Target, a DUF402 domain-containing protein from Eubacteriales: MISMSSNGNIKLWTAQSKIVVDTIESKGIYHVKREFILNKYREISKLFLEPYDWFVGRASKIITPPPGAEYAIWMYANPGMISNYGPGDYIIEAEVPRDNVLMLDEGKWLRILNLSYIPLDSKDEERFKNSIREYGLTHDSQAYTSNFYPALKREITRSWDRLFDDSIKLSEFRMGALWELKREWIKEISEPK
Starting binder, a 63-residue minibinder: MFFPKKSTREYILEFLMRILRYLKKSGDSEDAEELIEKLEKAKKKYKKKGDIIKFLRKIIIII

Modelled complex:
């Protein structure tokens, strides 16, 4: 479910802080830096950075990040998916050229965030779940974070390339990953209701 | 397309539990304890699916 403008650009929405909005208005462009992630998440930064580092390593080979872009800007194909805001945040609506966004399945990304296996189909999902159970584990991330299950960890990590395989679908929800957000792509900046 | 047995909400709740476990294990008591309390209150307060998802997406997706 991807909405497109009349010129073929992809309509995307994101919630961002005033600092991000001010940067876009003053500099014309926004890039994510590692320090922004560290400052925002502090003690829990590691839980985000490990999946983010993996994503950057793979996505960089599909869309080359411009200088200064260290991590992705995450946007949504449906404004109803935006729930990640608080007081003082803004909703940015943009129309982004197809070549500047990597469209992704949210269901797959959430598995990567949880250090979990991306199955090919329901049979593969059951097979892998049984493998986890046979090792005495209750969650994929236990295998991923431990040094004692290297074969399971390798299988989990290899499955993440399925994020980029459009023939495999786990959800109806679409996200967009951008290396930069340019002022000329923005159609509206509003306060959340 | 196939629909996995675990829904999007279940994966978001799993991430919350990983955050809570990580904070309890980390040993940084003052900031970690405050965040643990906020997450536990949010878990209790938001019995409805949408409320918990909104809170967790604020943690997960921004930058």

The target's site is mixed. Its greasy part includes F48, L110 and L113 on helices and I44 on a loop, with the aromatic W74 and Y76 on strands. Charged residues lie among them: R42, R111 and K129 are basic, while E43, D89, E106 and E125 are acidic. A binder therefore has to bury hydrophobic surface here and also place its charges with care.

No binding has been measured for anything below; every structure and every effect is a computed prediction. Each trial changes the current lead, which at first is the starting binder. That binder has no confidently modelled position on the target, so its contacts cannot be read.

Trial 1. The mutation is F to R at position 15, in the binder's first helix. If it isn't too much trouble, could you say whether it is likely to hurt the interaction with the target?

Result: Yes, it likely hurts it, and the current lead stays. The variant has no reliable pose either, so contacts cannot explain the outcome. The change itself swaps a large aromatic side chain for a charged one.

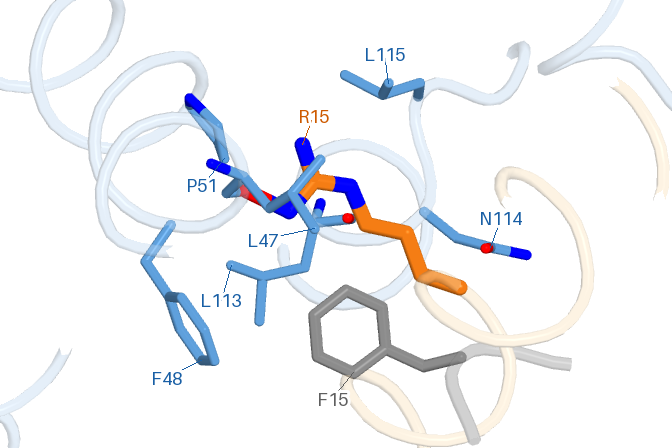
F to R at position 15, with the old side chain in gray, the new one in orange and target residues including L47, F48 and L113 in blue. Dashes in these pictures mark polar contacts in a single prediction; a bond that most other predictions lack is treated as absent in the text.

Trial 2. Four mutations come together: F to Q at position 15 and R to Q at position 21, both in helix 1; L to N at position 35 in helix 2; and I to R at position 61 in helix 3. Choose one label for the set: beneficial, detrimental or neutral.

Result: Detrimental, by prediction; the lead is unchanged. Again no dependable pose exists before or after. Three of the four changes replace a hydrophobic side chain with a polar or charged one, which may matter, but the trial cannot divide the blame.

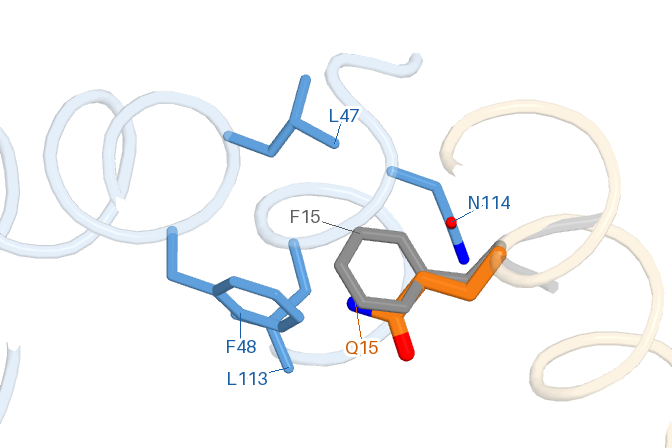
F to Q at position 15, shown with target residues L47, F48, L113 and N114.

Trial 3. The mutation is Y to R at position 11, in helix 1. Report its expected binding outcome relative to the current lead.

Result: Likely impaired relative to the lead, which is kept. An aromatic side chain gives way to a positively charged one, but without a trustworthy pose for either design, the reason stays open.

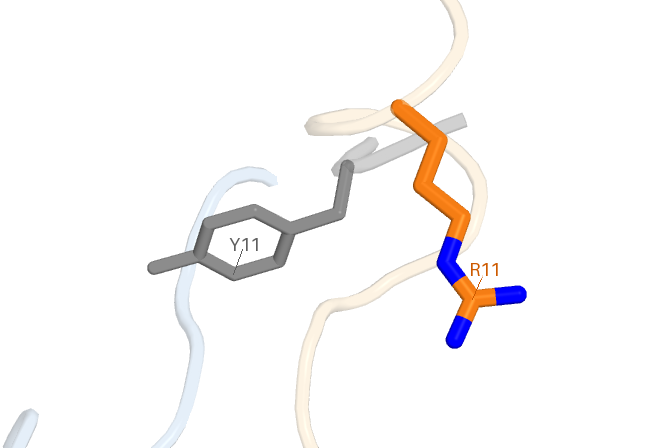
Y to R at position 11, with the old binder laid onto the new pose and no target residue close enough to be drawn.

Trial 4. Two helix 1 mutations are paired: I to D at position 12 and E to N at position 14. Relative to the current lead, is this variant a tighter or a looser binder of the target?

Result: Looser, according to the prediction, and the lead stands. No contacts can be read on either side of the change. Putting an acid in place of a hydrophobic isoleucine is a plausible cost, though the pair was not separated.

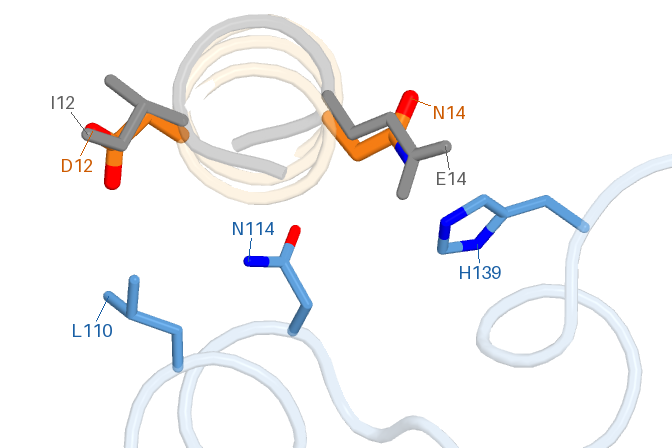
I to D at position 12 and E to N at position 14, shown with target residues L110, N114 and H139.

Trial 5. Four mutations are made at once: M to Q at position 1, in the opening loop; I to L at position 12, in helix 1; I to Y at position 59, in helix 3; and I to Q at position 62, in the closing loop. Rate the set as positive, negative or null for affinity.

Result: Positive, most likely, and by a large margin; all four mutations are carried into the new lead. Contacts can now be read. The binder's L12 rests against the target's L110. Y59 lies against Y41, while its backbone hydrogen-bonds to K40 and Y41. The side chain of Q62 hydrogen-bonds to T14 and to the backbone of A15, and Q1 only grazes K169. Polar Q62 can make side-chain hydrogen bonds that isoleucine cannot, which may help, but no single mutation earns the credit.

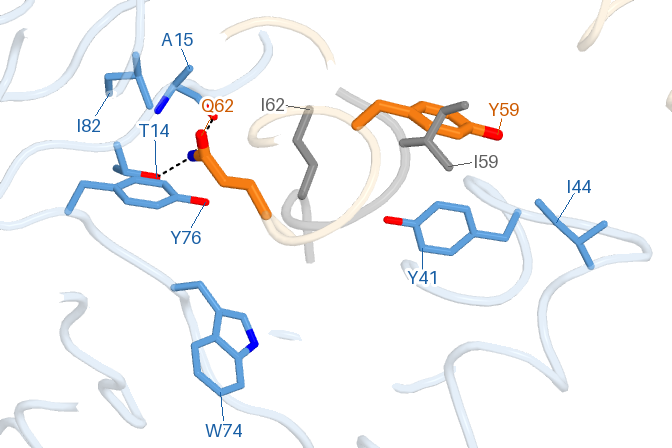
I to Y at position 59 and I to Q at position 62, shown with target residues including T14, A15, Y41 and Y76.

Trial 6. Two helix 1 mutations are combined: Y to D at position 11 and Y to V at position 22. In the lead, the binder's Y11 lies against the target's L110 and R111, hydrogen-bonds to R111, and makes a backbone hydrogen bond to N114. Y22 covers I44, K46 and L47. With this pair, would the binder hold onto the target more firmly?

Result: No, about as firmly as before, by prediction; the lead is not replaced. D11 forms a salt bridge with R111 and keeps the backbone bond to N114. V22 still touches I44 and L47 but not K46. The new charge pairing may offset contacts lost with the tyrosines.

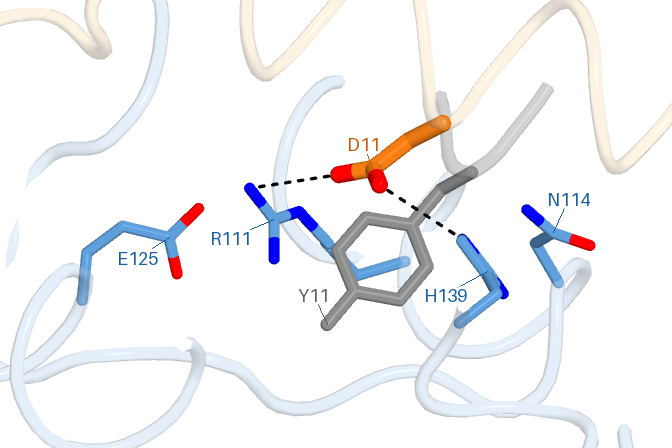
Y to D at position 11, with the old binder laid onto the new pose and target residues R111, N114, E125 and H139 drawn.

Trial 7. The mutation is F to A at position 15, in helix 1. In the lead, the binder's F15 sits among the target's L47, F48, L113 and N114, and its backbone hydrogen-bonds to N114. Is the change likely to hurt the interaction?

Result: Yes, it likely hurts it, so F15 stays. A15 keeps the backbone hydrogen bond but none of the side-chain packing. Since this mutation stands alone, the likely reason is the loss of a large hydrophobic surface.

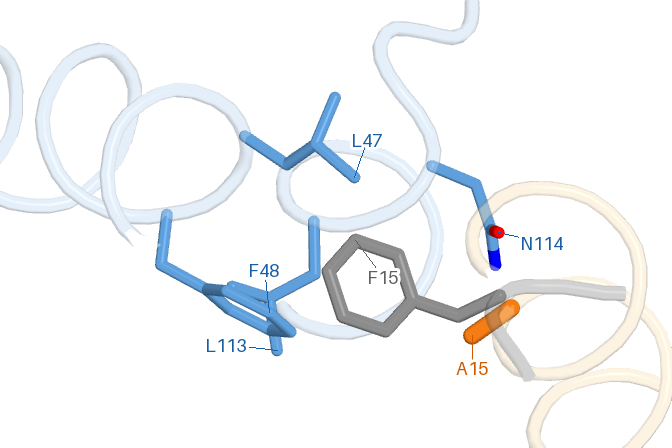
F to A at position 15, shown with target residues L47, F48, L113 and N114.

Trial 8. Two mutations come together: F to Y at position 3, in the opening loop, and Y to L at position 11, in helix 1. In the lead, the binder's F3 rests on the target's L170, and Y11 makes the contacts described in trial 6. Choose one label: beneficial, detrimental or neutral.

Result: Beneficial, by prediction; both mutations join the lead. L11 still packs against L110 and R111 and keeps its backbone bond to N114, but the hydrogen bond to R111 is gone. Y3 makes only slight contact with S122. Nearby, the binder's K5 gains contact with E125, while several other contacts disappear. The contact changes do not clearly explain the gain, nor show which mutation brings it.

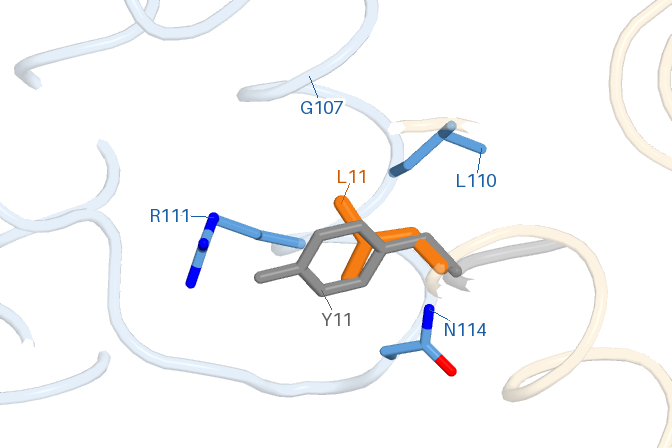
Y to L at position 11, shown with target residues G107, L110, R111 and N114.

Trial 9. Four mutations are made: Y to H at position 3, L to R at position 11, and, in helix 3, K to V at position 54 and K to G at position 58. In the lead, the binder's Y3 and L11 sit as just described. K54 touches the target's I82 and S83, and K58 forms a salt bridge with D89 and a backbone hydrogen bond to K40. Report the expected outcome relative to the lead.

Result: Likely impaired, and severely; the lead remains. The variant has no confident placement, so no new contacts can be described. Losing K58's positive charge opposite D89 is one possible contributor among four changes.

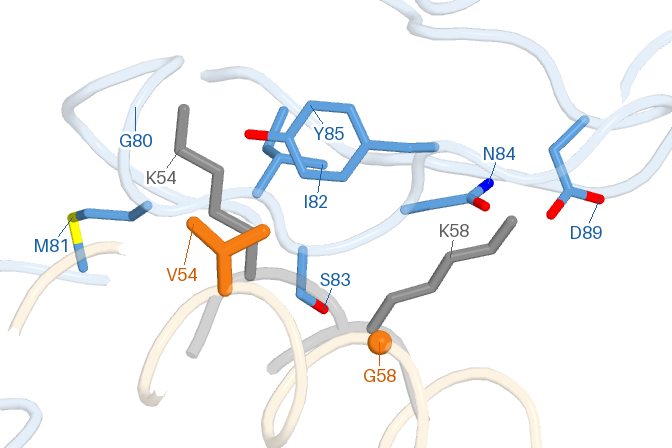
K to V at position 54 and K to G at position 58, shown with target residues including I82, S83, Y85 and D89.

Trial 10. The four mutations are R to F at position 18 in helix 1, D to S at position 31 in helix 2, R to A at position 57 in helix 3, and I to P at position 63 in the closing loop. In the lead, the binder's R18 hydrogen-bonds to the backbone of the target's L113 and touches N114 and L115. D31 pairs with R42, and R57 with E106. I63 nestles among V32, I37, Y41 and Y52, with backbone hydrogen bonds to Q16 and Y30. Is the variant a tighter or a looser binder?

Result: Looser, by a wide predicted margin, and the lead is retained. Its pose is no longer reliable. Removing two salt-bridge partners at once could account for part of the loss, but the four effects cannot be separated.

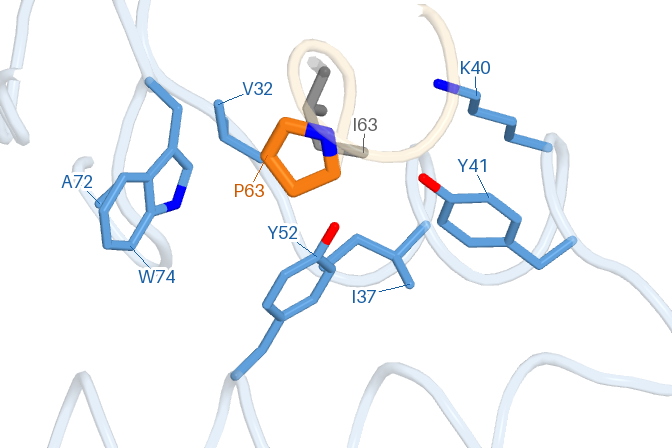
I to P at position 63, shown with target residues including V32, I37, Y41 and Y52.

Trial 11. Two helix 1 mutations are paired: L to F at position 11 and L to Q at position 23. In the lead, the binder's L11 packs against the target's L110 and R111, and L23 against E43 and I44. Rate the pair as positive, negative or null for affinity.

Result: Negative, most likely, and strongly so; both leucines stay. No dependable pose remains to show new contacts. Polar glutamine is a poorer match than leucine for hydrophobic I44, which may contribute, but the part played by F11 is unknown.

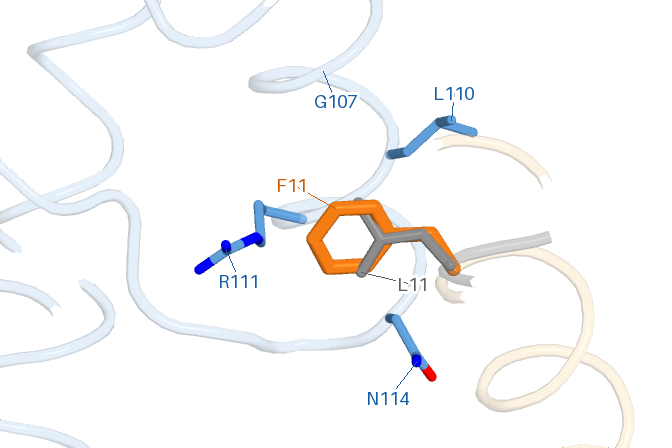
L to F at position 11, shown with target residues G107, L110, R111 and N114.

Trial 12. The mutation is I to Y at position 61, in helix 3. In the lead, the binder's I61 packs against the target's W74, Y76, E106, L110 and M175. With tyrosine there, would the binder hold on more firmly?

Result: Yes, more firmly, by prediction, and Y61 enters the lead. It still touches W74, Y76, E106 and M175, exchanges L110 for W109, and adds a hydrogen bond to E106. Tyrosine probably suits this spot because it offers both an aromatic ring and a polar group.

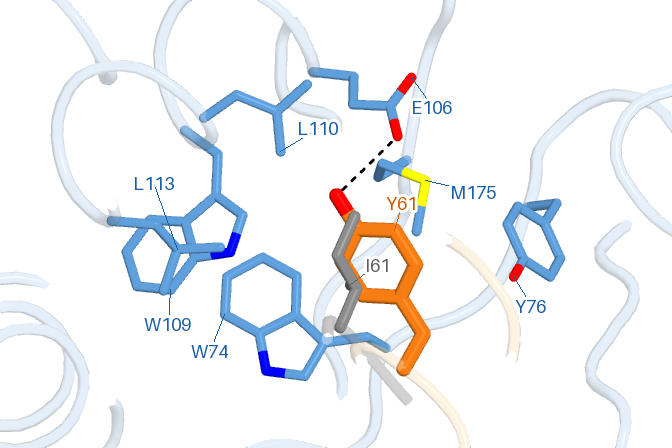
I to Y at position 61, shown with target residues including W74, Y76, E106 and W109.

Trial 13. Four mutations are grouped: D to H at position 28, in a loop; R to Q at position 57 and I to M at position 60, in helix 3; and I to N at position 63, in the closing loop. In the lead, the binder's D28 has no steady contact. R57 forms a salt bridge with the target's E106 and lies over Y76 and M81. I60 covers F48, and I63 packs against V32 and Y52. Is the set likely to hurt the interaction?

Result: Yes, it likely hurts it; the lead is unchanged. Q57 keeps contact with Y76 but loses the salt bridge. M60 no longer reaches F48, and N63 leaves V32 and Y52 for Y30. H28 still has no steady contact. The lost charge pairing is a plausible factor, not an isolated one.

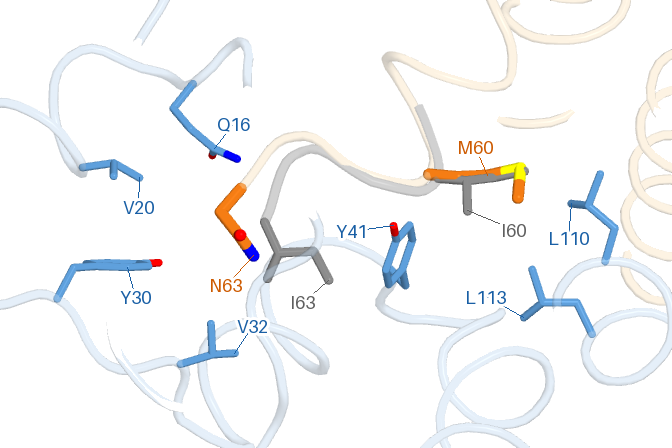
I to M at position 60 and I to N at position 63, shown with target residues including Y30, V32, Y41 and L110.

Trial 14. The mutation is R to F at position 57, in helix 3. In the lead, the binder's R57 has the salt bridge and packing described in trial 13, plus a backbone hydrogen bond to the target's Y76. Choose one label: beneficial, detrimental or neutral.

Result: Detrimental, by prediction, so R57 stays. F57 still packs against Y76 and M81, but the salt bridge and the backbone bond are gone. With only one mutation made, the uncharged ring's inability to pair with E106 is the likely reason.

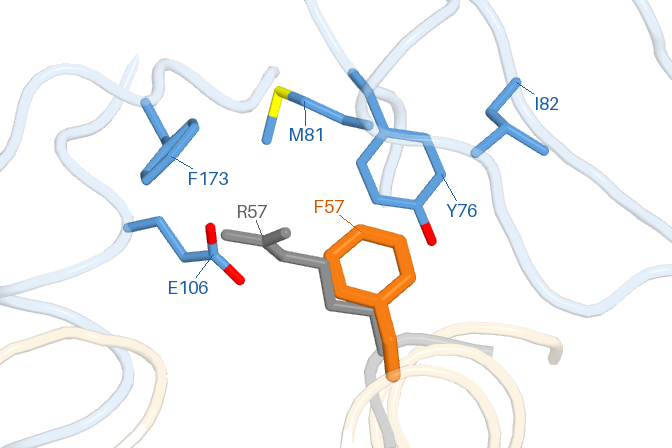
R to F at position 57, shown with target residues including Y76, M81 and E106.

Trial 15. Two helix 3 mutations are joined: F to Y at position 55 and R to F at position 57. In the lead, the binder's F55 has no steady contact with the target, and R57 sits as in trial 14. Report the expected outcome relative to the lead.

Result: Likely impaired, this time by a large amount; neither mutation is kept. Y55 gains no steady contact. F57 now lies against N84, and the binder's Y61 also loses its contacts with E106. Fewer favorable interactions at E106 may explain some of the harm, but the contacts do not reveal what Y55 contributes.

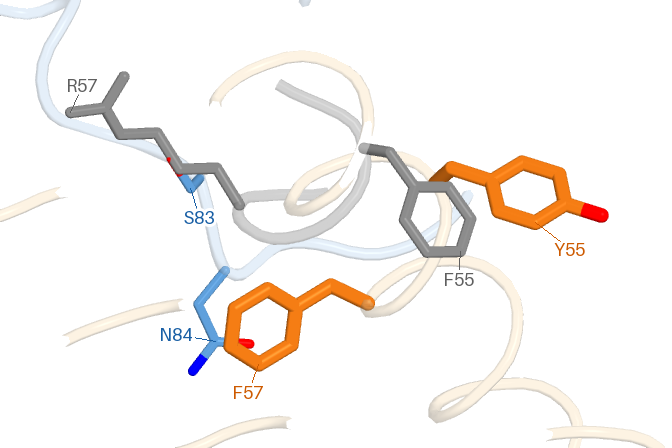
F to Y at position 55 and R to F at position 57, with the old binder laid onto the new pose and target residues S83 and N84 drawn.

Trial 16. Four mutations come together: P to S at position 4, in the opening loop, and, in helix 1, T to E at position 8, F to R at position 15 and R to D at position 18. In the lead, the binder's P4 rests on the target's L170, T8 on L110 and F173, F15 on F48, L113 and N114, and R18 on N114 and L115. Is the variant a tighter or a looser binder?

Result: Looser, and predicted to be much so; the lead holds. The variant has no confident pose from which to read contacts. Placing charge where F15 met hydrophobic residues is a likely burden, though the other three changes may share it.

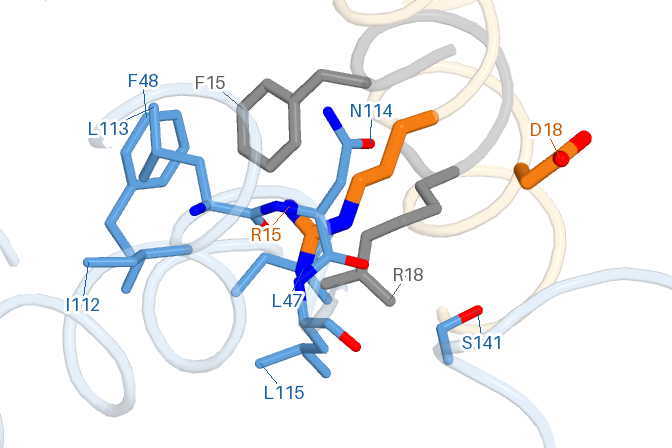
F to R at position 15 and R to D at position 18, with the variant laid onto the earlier design's pose and target residues including F48, L113 and L115 drawn.

Trial 17. Two helix 1 mutations are paired: T to E at position 8 and F to R at position 15. The lead's contacts at both positions are those given in trial 16. Rate the pair as positive, negative or null for affinity.

Result: Negative, most likely, with a large drop; the lead stays. E8 gains a salt bridge with the target's R111, and R15 reaches L47, L115 and the backbone of L113. Yet the binder's F2 loses P119 and L120, and P4 loses L170. The new polar contacts probably do not repay the lost hydrophobic ones.

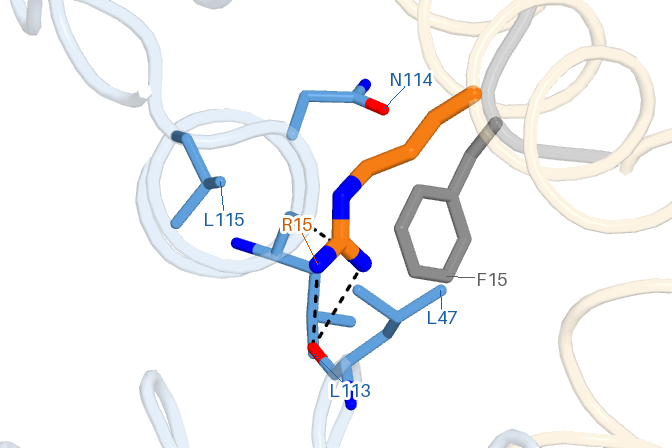
F to R at position 15, with the old binder laid onto the new pose and target residues L47, L113, N114 and L115 drawn.

The overall best is therefore the lead set in trial 12, predicted to be far better than the starting binder. It carries M1Q, F3Y, Y11L, I12L, I59Y, I61Y and I62Q.

Final binder: QFYPKKSTRELLLEFLMRILRYLKKSGDSEDAEELIEKLEKAKKKYKKKGDIIKFLRKYIYQI

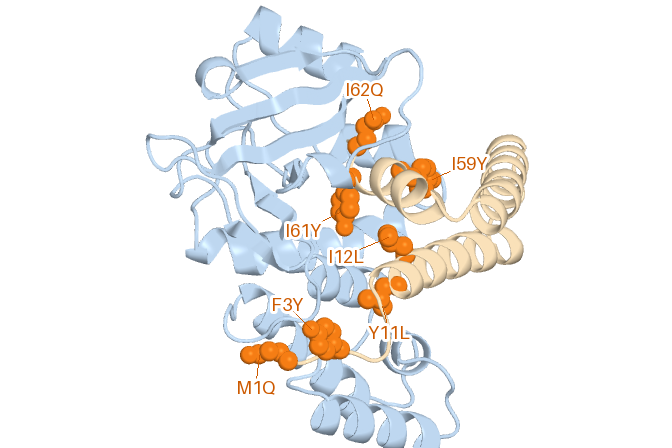
The whole final complex, with the target in pale blue, the binder in pale orange and the side chains that differ from the start as orange spheres.

What does this target want from a binder? The predictions favor a hydrophobic face on helix 1. Position 15 carries much of it and calls for a large aromatic side chain: alanine alone fares worse, as does every variant with arginine or glutamine there. Leucine is the best choice seen at position 11, although it arrived with Y3; aspartate, tried with V22, roughly holds level. L12 and L23 also meet hydrophobic residues, but their value was never isolated.

Helix 3 needs both charge and aromaticity. R57 should keep its positive charge for the target's E106, and Y61 pairs an aromatic ring with a hydrogen bond to the same residue. K58 facing D89, and D31 on helix 2 facing R42, look like sensible charge matches, though they were changed only in groups. Near the binder's end, Y59 and Q62 belong to the set that brought the largest gain, and hydrophobic I63 fits beside V32 and Y52.

What the predictions advise against is placing charge in the greasy patch around F48 and L113, giving up the partner of E106, or assuming that one new salt bridge makes up for lost hydrophobic packing.